# A helical minibinder against a DUF1553 domain

The binder covers a largely helical face of a DUF1553 domain-containing protein from Planctomycetota. Alanines, leucines and a valine make the middle of this surface greasy, while histidines, an arginine and a tyrosine give it a polar rim.

Target sequence: MLLPGLSPNSSRVIQLPRPTGEPITLTMQPLSLGFHRRLRSRGFVAPQAPRKVARDSAGKPLRDESGLAIMTSDLGDTDYLNEVDLYHQRVAVFAIVESLQSDPHIRFTTSAPCTKELSAWIRYADALFDEMEAAGLTAGDLALLSNWTCRLSNLIESDLQKATTNFSSVAPAAPT

Starting binder: MSEEERRKEEIYYELLKVFFKLFDLFSELQMAMENGDSPEKIEEIRRKMREAHREIRELMAKL

Here is the predicted structure of the unmutated complex.
């Protein structure tokens, strides 16, 4: 496919600010079209909320005309909410690592599994997160990287894109 | 770590989660449209996306 202005892996140099010292310079790339499909093919999908008996304000089970308990999704379940948080963290880790593939200096010691087993990919994502934290990446660094990953992948609406541009420059830029 | 630095760190962590929730919702929307899912399901995904955008704005306002 040839289109003027389109090139493979349109990389961009970005900076991670440091409170003391020079900014860290990174090269990032947009996510590939197949990123989410690959996650889904490994069974890496959003958790489903557990079911519970629907109840009135007095705690009595609601029943249909046949006397059967009415079921509803328990969206407030603590274990479910923790699983949703972990799912999003793992997706973010995979996306950030893929977007950093074009940087010539970054080395991850955690190795991708050679199996399609979901549990192996979950352990890989969690080990990558631990590696990033141990290397000194902060929550602010990961938020900035996720913002750039989404921006480079054209996943942010224009009005929100202006708001996230200010987020991307919250720390002083390196002087020239 | 100061109290202000801890507060900002928590906000940044929540932003990380919301940015990638939004990215996942875009993928979910694309899949629903390709599968010909009902307009009700598509609108629910769009509602979640609007919610995620609002969360980002609110979190950024706290910085």
């Amino acid at each position: 496919m040839l289109l003027p202005g389109l090139s493979p892996n349109s990389s961009r140099v970005i900076q991670l600010p440091r409170p003391t010292g020079e900014p860290i310079t990174l090269t990032m790339q947009p996510l590939s079209l197949g990123f989410h499909r690959r996650l889904r093919s490994r069974g890496f999908v959003a958790p489903q909320a557990p079911r519970k008996v629907a109840r009135d304000s007095a705690g009595k089970p609601l029943r249909d005309e046949s006397g059967l308990a009415i079921m509803t999704s328990d969206l407030g379940d603590t274990d479910y909410l923790n699983e949703v948080d972990l799912y999003h963290q793992r997706v973010a880790v995979f996306a950030i690592v893929e977007s950093l593939q074009s940087d010539p200096h970054i080395r991850f010691t955690t190795s991708a599994p050679c199996t399609k087993e979901l549990s192996a990919w979950i352990r890989y994502a969690d080990a990558l997160f631990d590696e990033m934290e141990a290397a000194g990446l902060t929550a602010g660094d990961l938020a900035l990287l996720s913002n750039w990953t989404c921006r480079l992948s054209n996943l942010i609406e224009s009005d929100l894109q202006k708001a996230t541009t200010n987020f991307s420059s919250v720390a002083p830029a390196a002087p020239t | 770590m100061s109290e202000e630095e801890r507060r900002k760190e928590e906000i940044y962590y929540e932003l990380l989660k919301v940015f990638f929730k939004l990215f996942d919702l875009f993928s979910e929307l694309q899949m629903a449209m390709e599968n010909g899912d009902s307009p009700e399901k598509i609108e629910e995904i769009r509602r979640k996306m609007r919610e995620a955008h609002r969360e980002i704005r609110e979190l950024m306002a706290k910085l």

The binder has 63 residues in two helices, and the first supplies most of the interface. All structures and binding effects here are predictions from modelled complexes, not measurements. Each mutant is built on, and compared with, the best design so far, the incumbent. Changes are always to the binder.

## The central patch and its rim

Isoleucine in place of Phe23, with tryptophan in place of Met31, leaves a binder predicted to be about equally good, so the incumbent stays. Phe23 lies against target Leu31, Cys150 and Leu155, and Met31 against target Arg40. Both replacements are hydrophobic, but the mutant cannot be placed reliably enough to say what they touch.

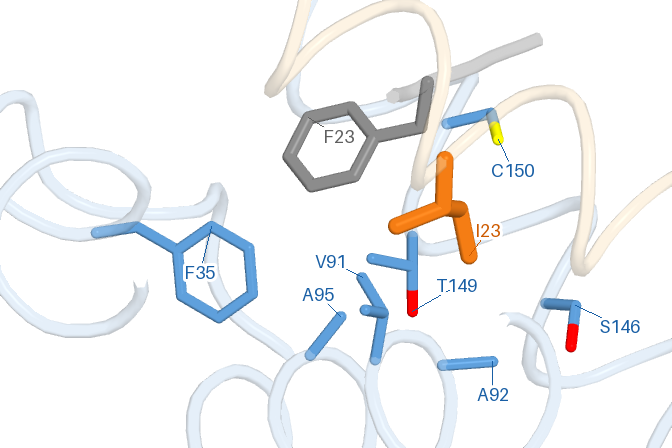
Isoleucine in place of Phe23 near target Val91, Ala95 and Cys150, with the old side chain gray, the new one orange and target residues blue. Throughout, dashed lines are the polar contacts of just the one model drawn; the description keeps to bonds found in a majority of the models.

With isoleucine in place of Lys17, arginine in place of Lys21 and asparagine in place of Asp24, predicted recognition of the target is poorer. The originals meet target Asp85, His88 and Tyr87, respectively. The new pose is uncertain, but isoleucine cannot keep the salt bridge to Asp85, which may contribute.

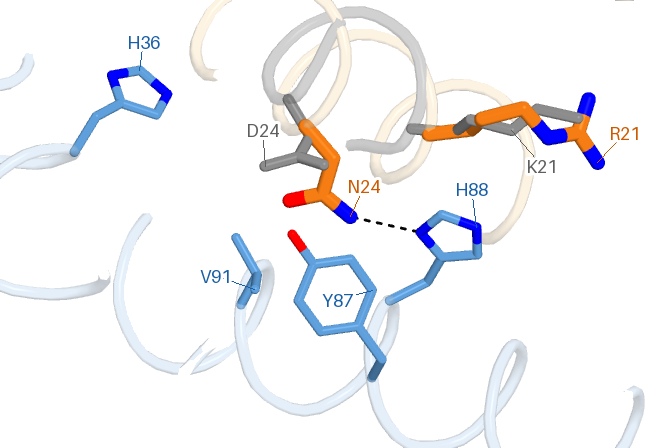
Asparagine in place of Asp24 and arginine in place of Lys21, near target Tyr87 and His88.

Following substitution of proline in place of Asp24 and lysine in place of Leu63, the complex shows essentially unchanged predicted binding, and neither is kept. Proline trades the hydrogen bond to target Tyr87 for packing against Tyr87, His88 and Val91, while the binder's last residue lets go of target Phe167. Gains and losses may cancel.

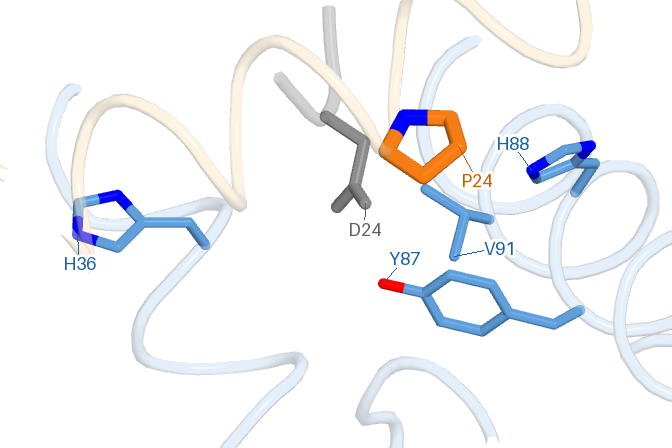
Proline in place of Asp24, near target Tyr87, His88 and Val91.

Arginine in place of Phe20, with leucine in place of Met60, leaves a weaker predicted binder. Phe20 covers target Val91, Ala92, Ala95 and Ser146; Met60, on the second helix, reaches target Ala163, Thr164 and Phe167. No convincing pose emerges, but a charge on that greasy patch is the likelier problem.

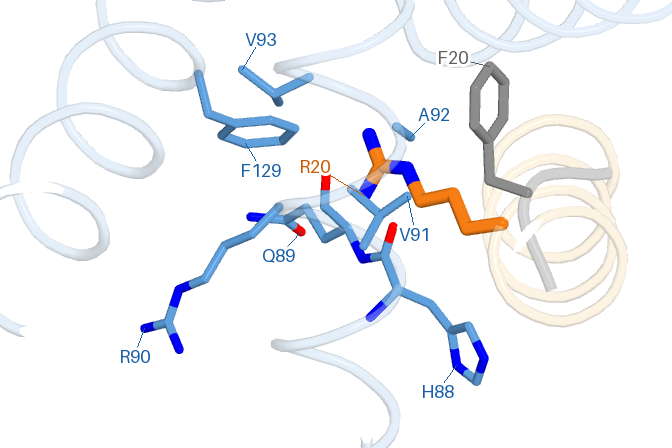
Arginine in place of Phe20, overlaid on the earlier design's pose near target Val91 and Ala92.

With tyrosine in place of both Phe20 and Phe23, isoleucine in place of Leu22 and tryptophan in place of Phe26, predicted recognition is far better. This becomes the incumbent. Tyr20 shifts toward target His88, while Tyr23 takes over target Val91, Ala92 and Ala95 and keeps its backbone hydrogen bond to His36. Ile22 packs against target Leu155 and Ile156, where leucine only grazed Leu155, and Trp26 extends across target Leu31, Phe35 and His36. Fuller coverage of the nonpolar surface probably explains the gain, though no single change can claim it.

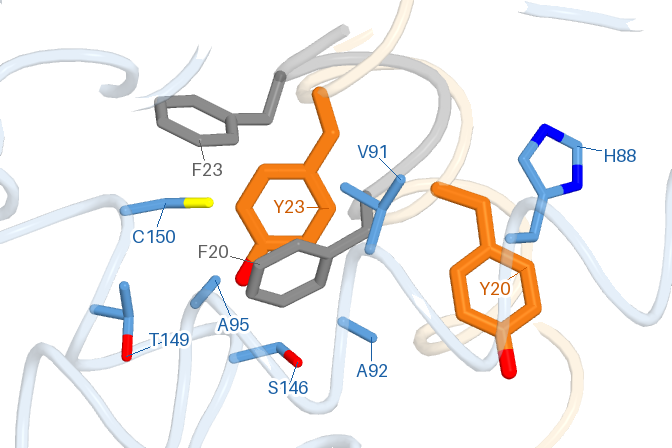
Tyrosine in place of Phe20 and Phe23, near target His88, Val91, Ala92 and Cys150.

## Along the first helix

Following substitution of tyrosine in place of Leu16, alanine in place of Asp24, histidine in place of Gln30 and phenylalanine in place of Glu34, predicted binding is severely impaired. The pose is unresolved. Tyrosine may crowd the spot leucine fills against target Leu142 and Ala143. The other changes disturb hydrogen bonds to target His88 and the Leu33 backbone, and remove salt bridges to target Arg37 and Arg40.

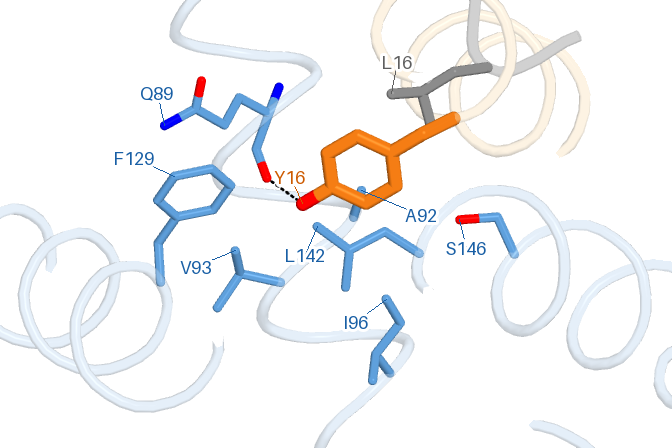
Tyrosine in place of Leu16, near target Ala92, Leu142 and Ser146.

Asparagine in place of Tyr23, glutamate in place of Asp24, valine in place of Met31 and methionine in place of Glu34 leave a much weaker predicted binder, with no dependable pose. A small amide seems a poor substitute for the ring covering target Val91, Ala92, Ala95 and Cys150, and the charge pairing with the target's arginines goes again.

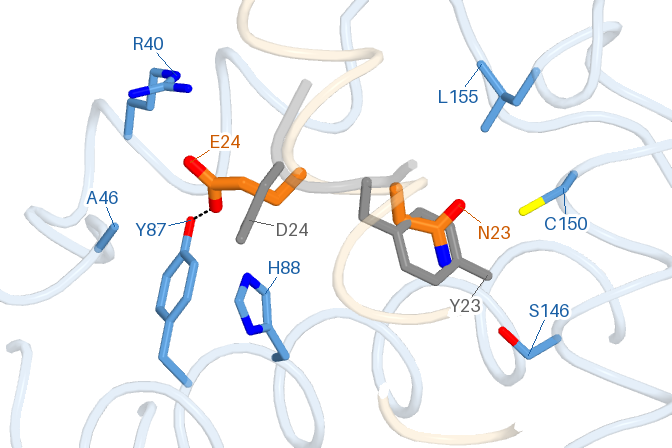
Asparagine in place of Tyr23 and glutamate in place of Asp24, near target Tyr87, His88 and Cys150.

With proline in place of Glu9, tyrosine in place of Phe19, valine in place of Ile22 and arginine in place of Glu34, predicted recognition is far poorer. Without a trustworthy pose, there are several suspects. Proline may disturb the helix, Phe19's site on target Ser146, Asn147 and Cys150 may lack room for a hydroxyl, valine offers target Leu155 and Ile156 less surface, and Arg34 could repel the target's arginines.

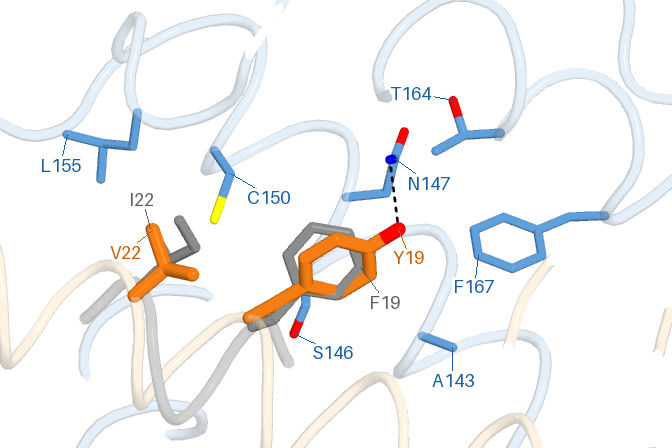
Tyrosine in place of Phe19 and valine in place of Ile22, near target Asn147, Cys150 and Leu155.

Following substitution of histidine in place of Ser27 and leucine in place of Met31, the complex shows improved predicted binding, and both are carried forward. Histidine keeps serine's contact with target His36 and its hydrogen bond to target Arg40, and now also packs against that arginine. Leucine rests on Arg40 as methionine did. The ring plausibly fills space that serine left open, although the pair is only tested together.

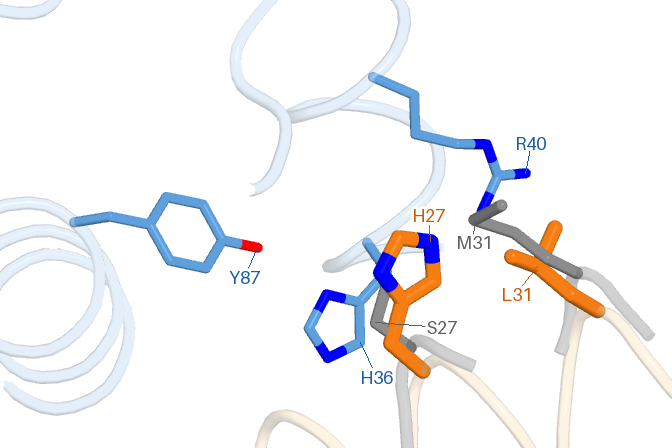
Histidine in place of Ser27 and leucine in place of Met31, near target His36, Arg40 and Tyr87.

## The nonpolar face and flanking positions

Histidine in place of both Leu16 and Ile22, leucine in place of Asp24 and valine in place of His53 leave a far weaker predicted binder. Its placement is unclear, but polar rings probably suit neither Leu16's site on target Ala139, Leu142 and Ala143 nor Ile22's on target Leu155 and Ile156. The side chain bonding to target His88 also goes.

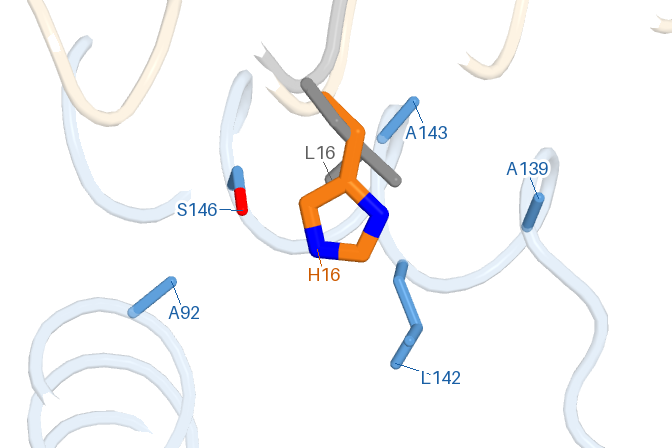
Histidine in place of Leu16, overlaid on the earlier design's pose near target Ala139, Leu142 and Ala143.

With phenylalanine in place of Tyr23 and aspartate in place of both Glu28 and Asn35, predicted recognition is much poorer, and the pose is in doubt. The ring over target Val91 and Cys150 loses only a hydroxyl, and neither Glu28 nor Asn35 touches the target consistently. The contacts do not explain this drop.

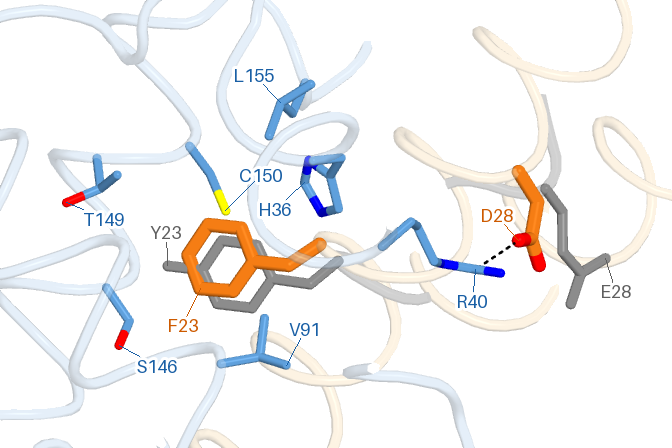
Phenylalanine in place of Tyr23 and aspartate in place of Glu28, near target Arg40, Val91 and Cys150.

Following substitution of asparagine in place of Leu16, glycine in place of Phe19, leucine in place of Tyr23 and arginine in place of Ile56, predicted binding is badly impaired. No pose can be trusted. Together these changes presumably strip much of the hydrophobic surface facing target Leu142, Ala143, Cys150 and Ile156.

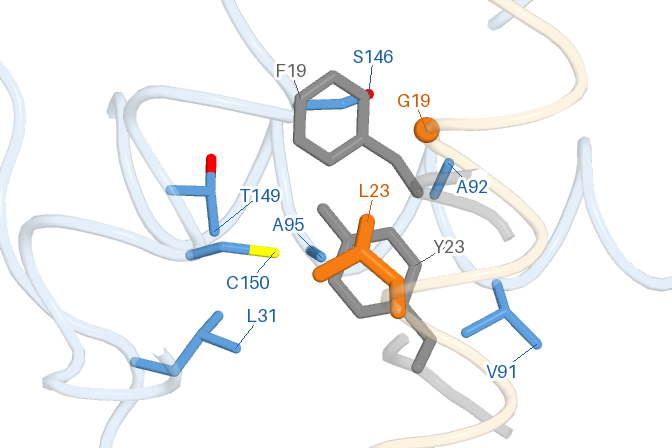
Leucine in place of Tyr23 and glycine in place of Phe19, near target Val91, Ser146 and Cys150.

Phenylalanine in place of both Tyr12 and Tyr20, leucine in place of Phe19 and alanine in place of Leu31 leave a much weaker predicted binder, again without a settled pose. Every side chain shrinks, so the fit may loosen all along the helix, at target Gly140, Asn147, His88 and Arg40.

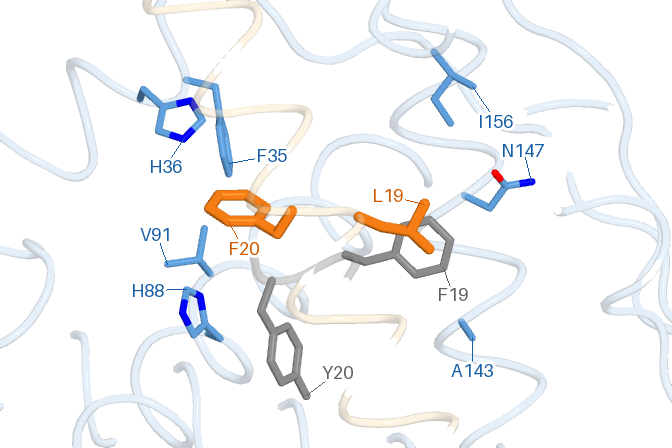
Leucine in place of Phe19 and phenylalanine in place of Tyr20, near target His88, Ala143 and Asn147.

With asparagine in place of Tyr12, phenylalanine in place of Tyr23 and glycine in place of Asp24, predicted recognition is better, giving a new incumbent. Asn12 sits on target Ala139 and Gly140. Phe23 keeps tyrosine's packing partners and adds target Ser146, Thr149 and Leu155, while Gly24 only brushes target Tyr87, His88 and Val91. Ile22 loses its contacts and His27 its bond to target Arg40, suggesting that the helix reseats, perhaps helped by the room glycine leaves. Phe23 also appeared in a much poorer mutant, so its surroundings seem to matter.

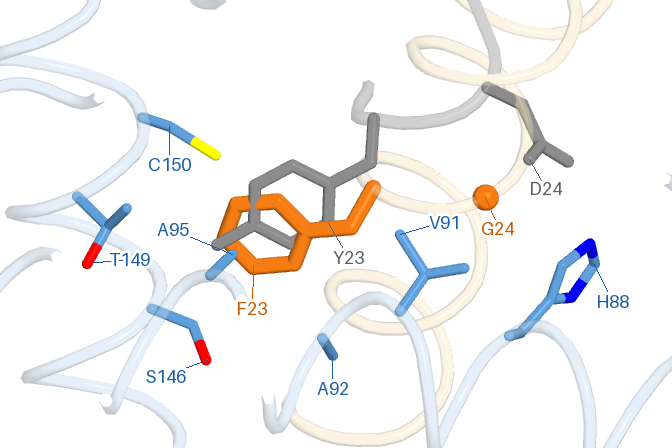
Phenylalanine in place of Tyr23 and glycine in place of Asp24, near target His88, Val91, Thr149 and Cys150.

## The edges around target His36 and Asp159

Following substitution of phenylalanine in place of Gln30 and methionine in place of Leu31, predicted binding is about unchanged, and the incumbent stands. Phenylalanine adds target Arg37 to the existing His36 contact, while methionine holds target Arg40 but loses Val45. It looks like an even trade.

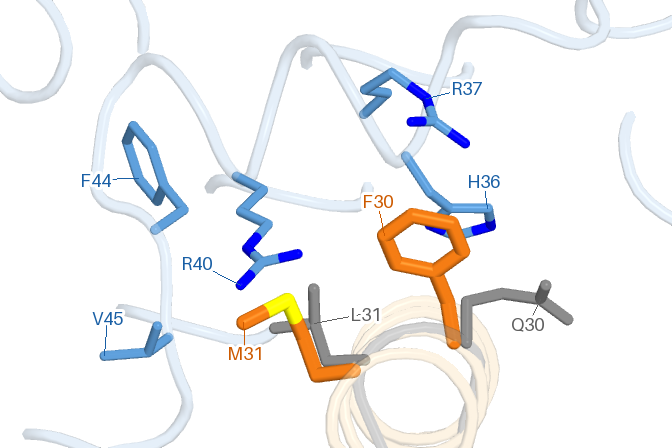
Phenylalanine in place of Gln30 and methionine in place of Leu31, near target His36, Arg37, Arg40 and Val45.

Aspartate in place of Glu28, with lysine in place of His53, leaves a stronger predicted binder, and both are kept. Where glutamate leaned on target Ala46 and Tyr87, aspartate hydrogen-bonds to Tyr87. Lysine preserves the hydrogen bond to the target Leu155 backbone and exchanges packing on Ile156 for a salt bridge to target Asp159. Either polar link could help, although Asp28 was also part of that much poorer mutant, before this position had engaged the target.

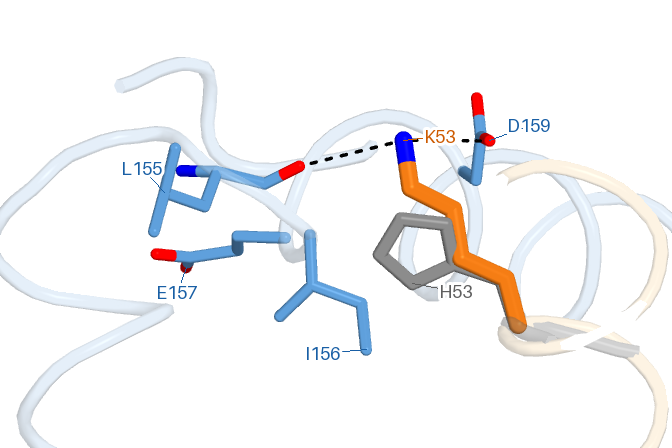
Lysine in place of His53, near target Leu155, Ile156 and Asp159.

With isoleucine in place of His27 and histidine in place of Leu31, predicted recognition is poorer. His27 hydrogen-bonds to target His36 and the Phe44 backbone, and packs against His36, Leu39, Tyr87 and Val91. Isoleucine makes neither bond and touches only target Phe35, His36 and Leu39. His31 gains backbone-mediated bonds with target His36 and Arg40 but gives up Val45, and apparently cannot compensate.

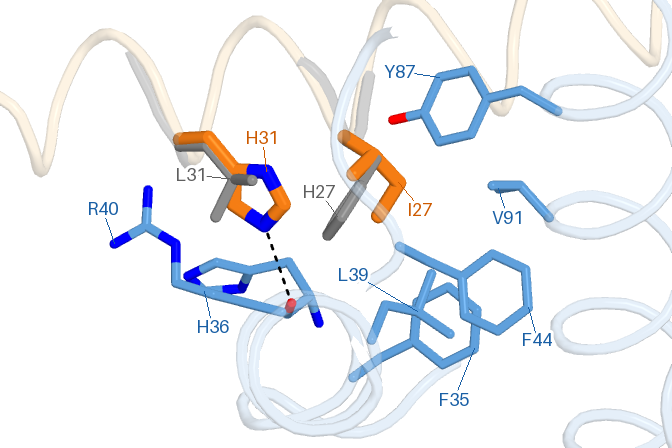
Isoleucine in place of His27 and histidine in place of Leu31, near target His36, Arg40, Phe44 and Tyr87.

## The whole interface

The best design is the incumbent that gained Asp28 and Lys53. It is predicted to bind far better than the starting binder, with a confidently modelled interface.

Final binder: MSEEERRKEEINYELLKVFYKIFGLWHDLQLAMENGDSPEKIEEIRRKMREAKREIRELMAKL

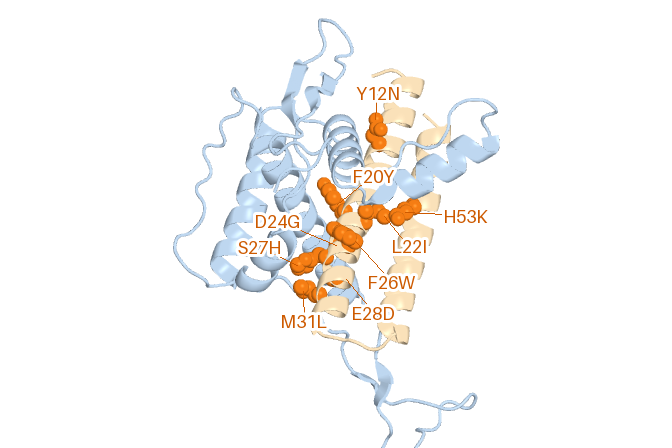
The final complex, with the target pale blue, the binder pale orange and side chains that differ from the start as orange spheres.

The predictions favor a hydrophobic, largely aromatic stripe on the binder's first helix: Leu16 against target Leu142 and Ala143, Phe19 against Asn147 and Cys150, Tyr20 against His88 and Ala92, a ring at 23 across Val91, Ala95 and Cys150, and Trp26 between His36 and Leu155. Beside this stripe, binder position 24 can do without a side chain.

At the edges they favor matched polar partners: binder His27 bonding to target His36 and the Phe44 backbone, Asp28 to target Tyr87, Glu34 to target Arg40 and Lys53 to target Asp159, with nonpolar Leu31 lying along target Arg40 and Val45.

They disfavor combinations that make Leu16 more polar, replace Phe19, put a charge at binder position 20 or remove the acid at 34. Because every mutant carries several changes, these preferences are inferences about combinations rather than rules for single residues.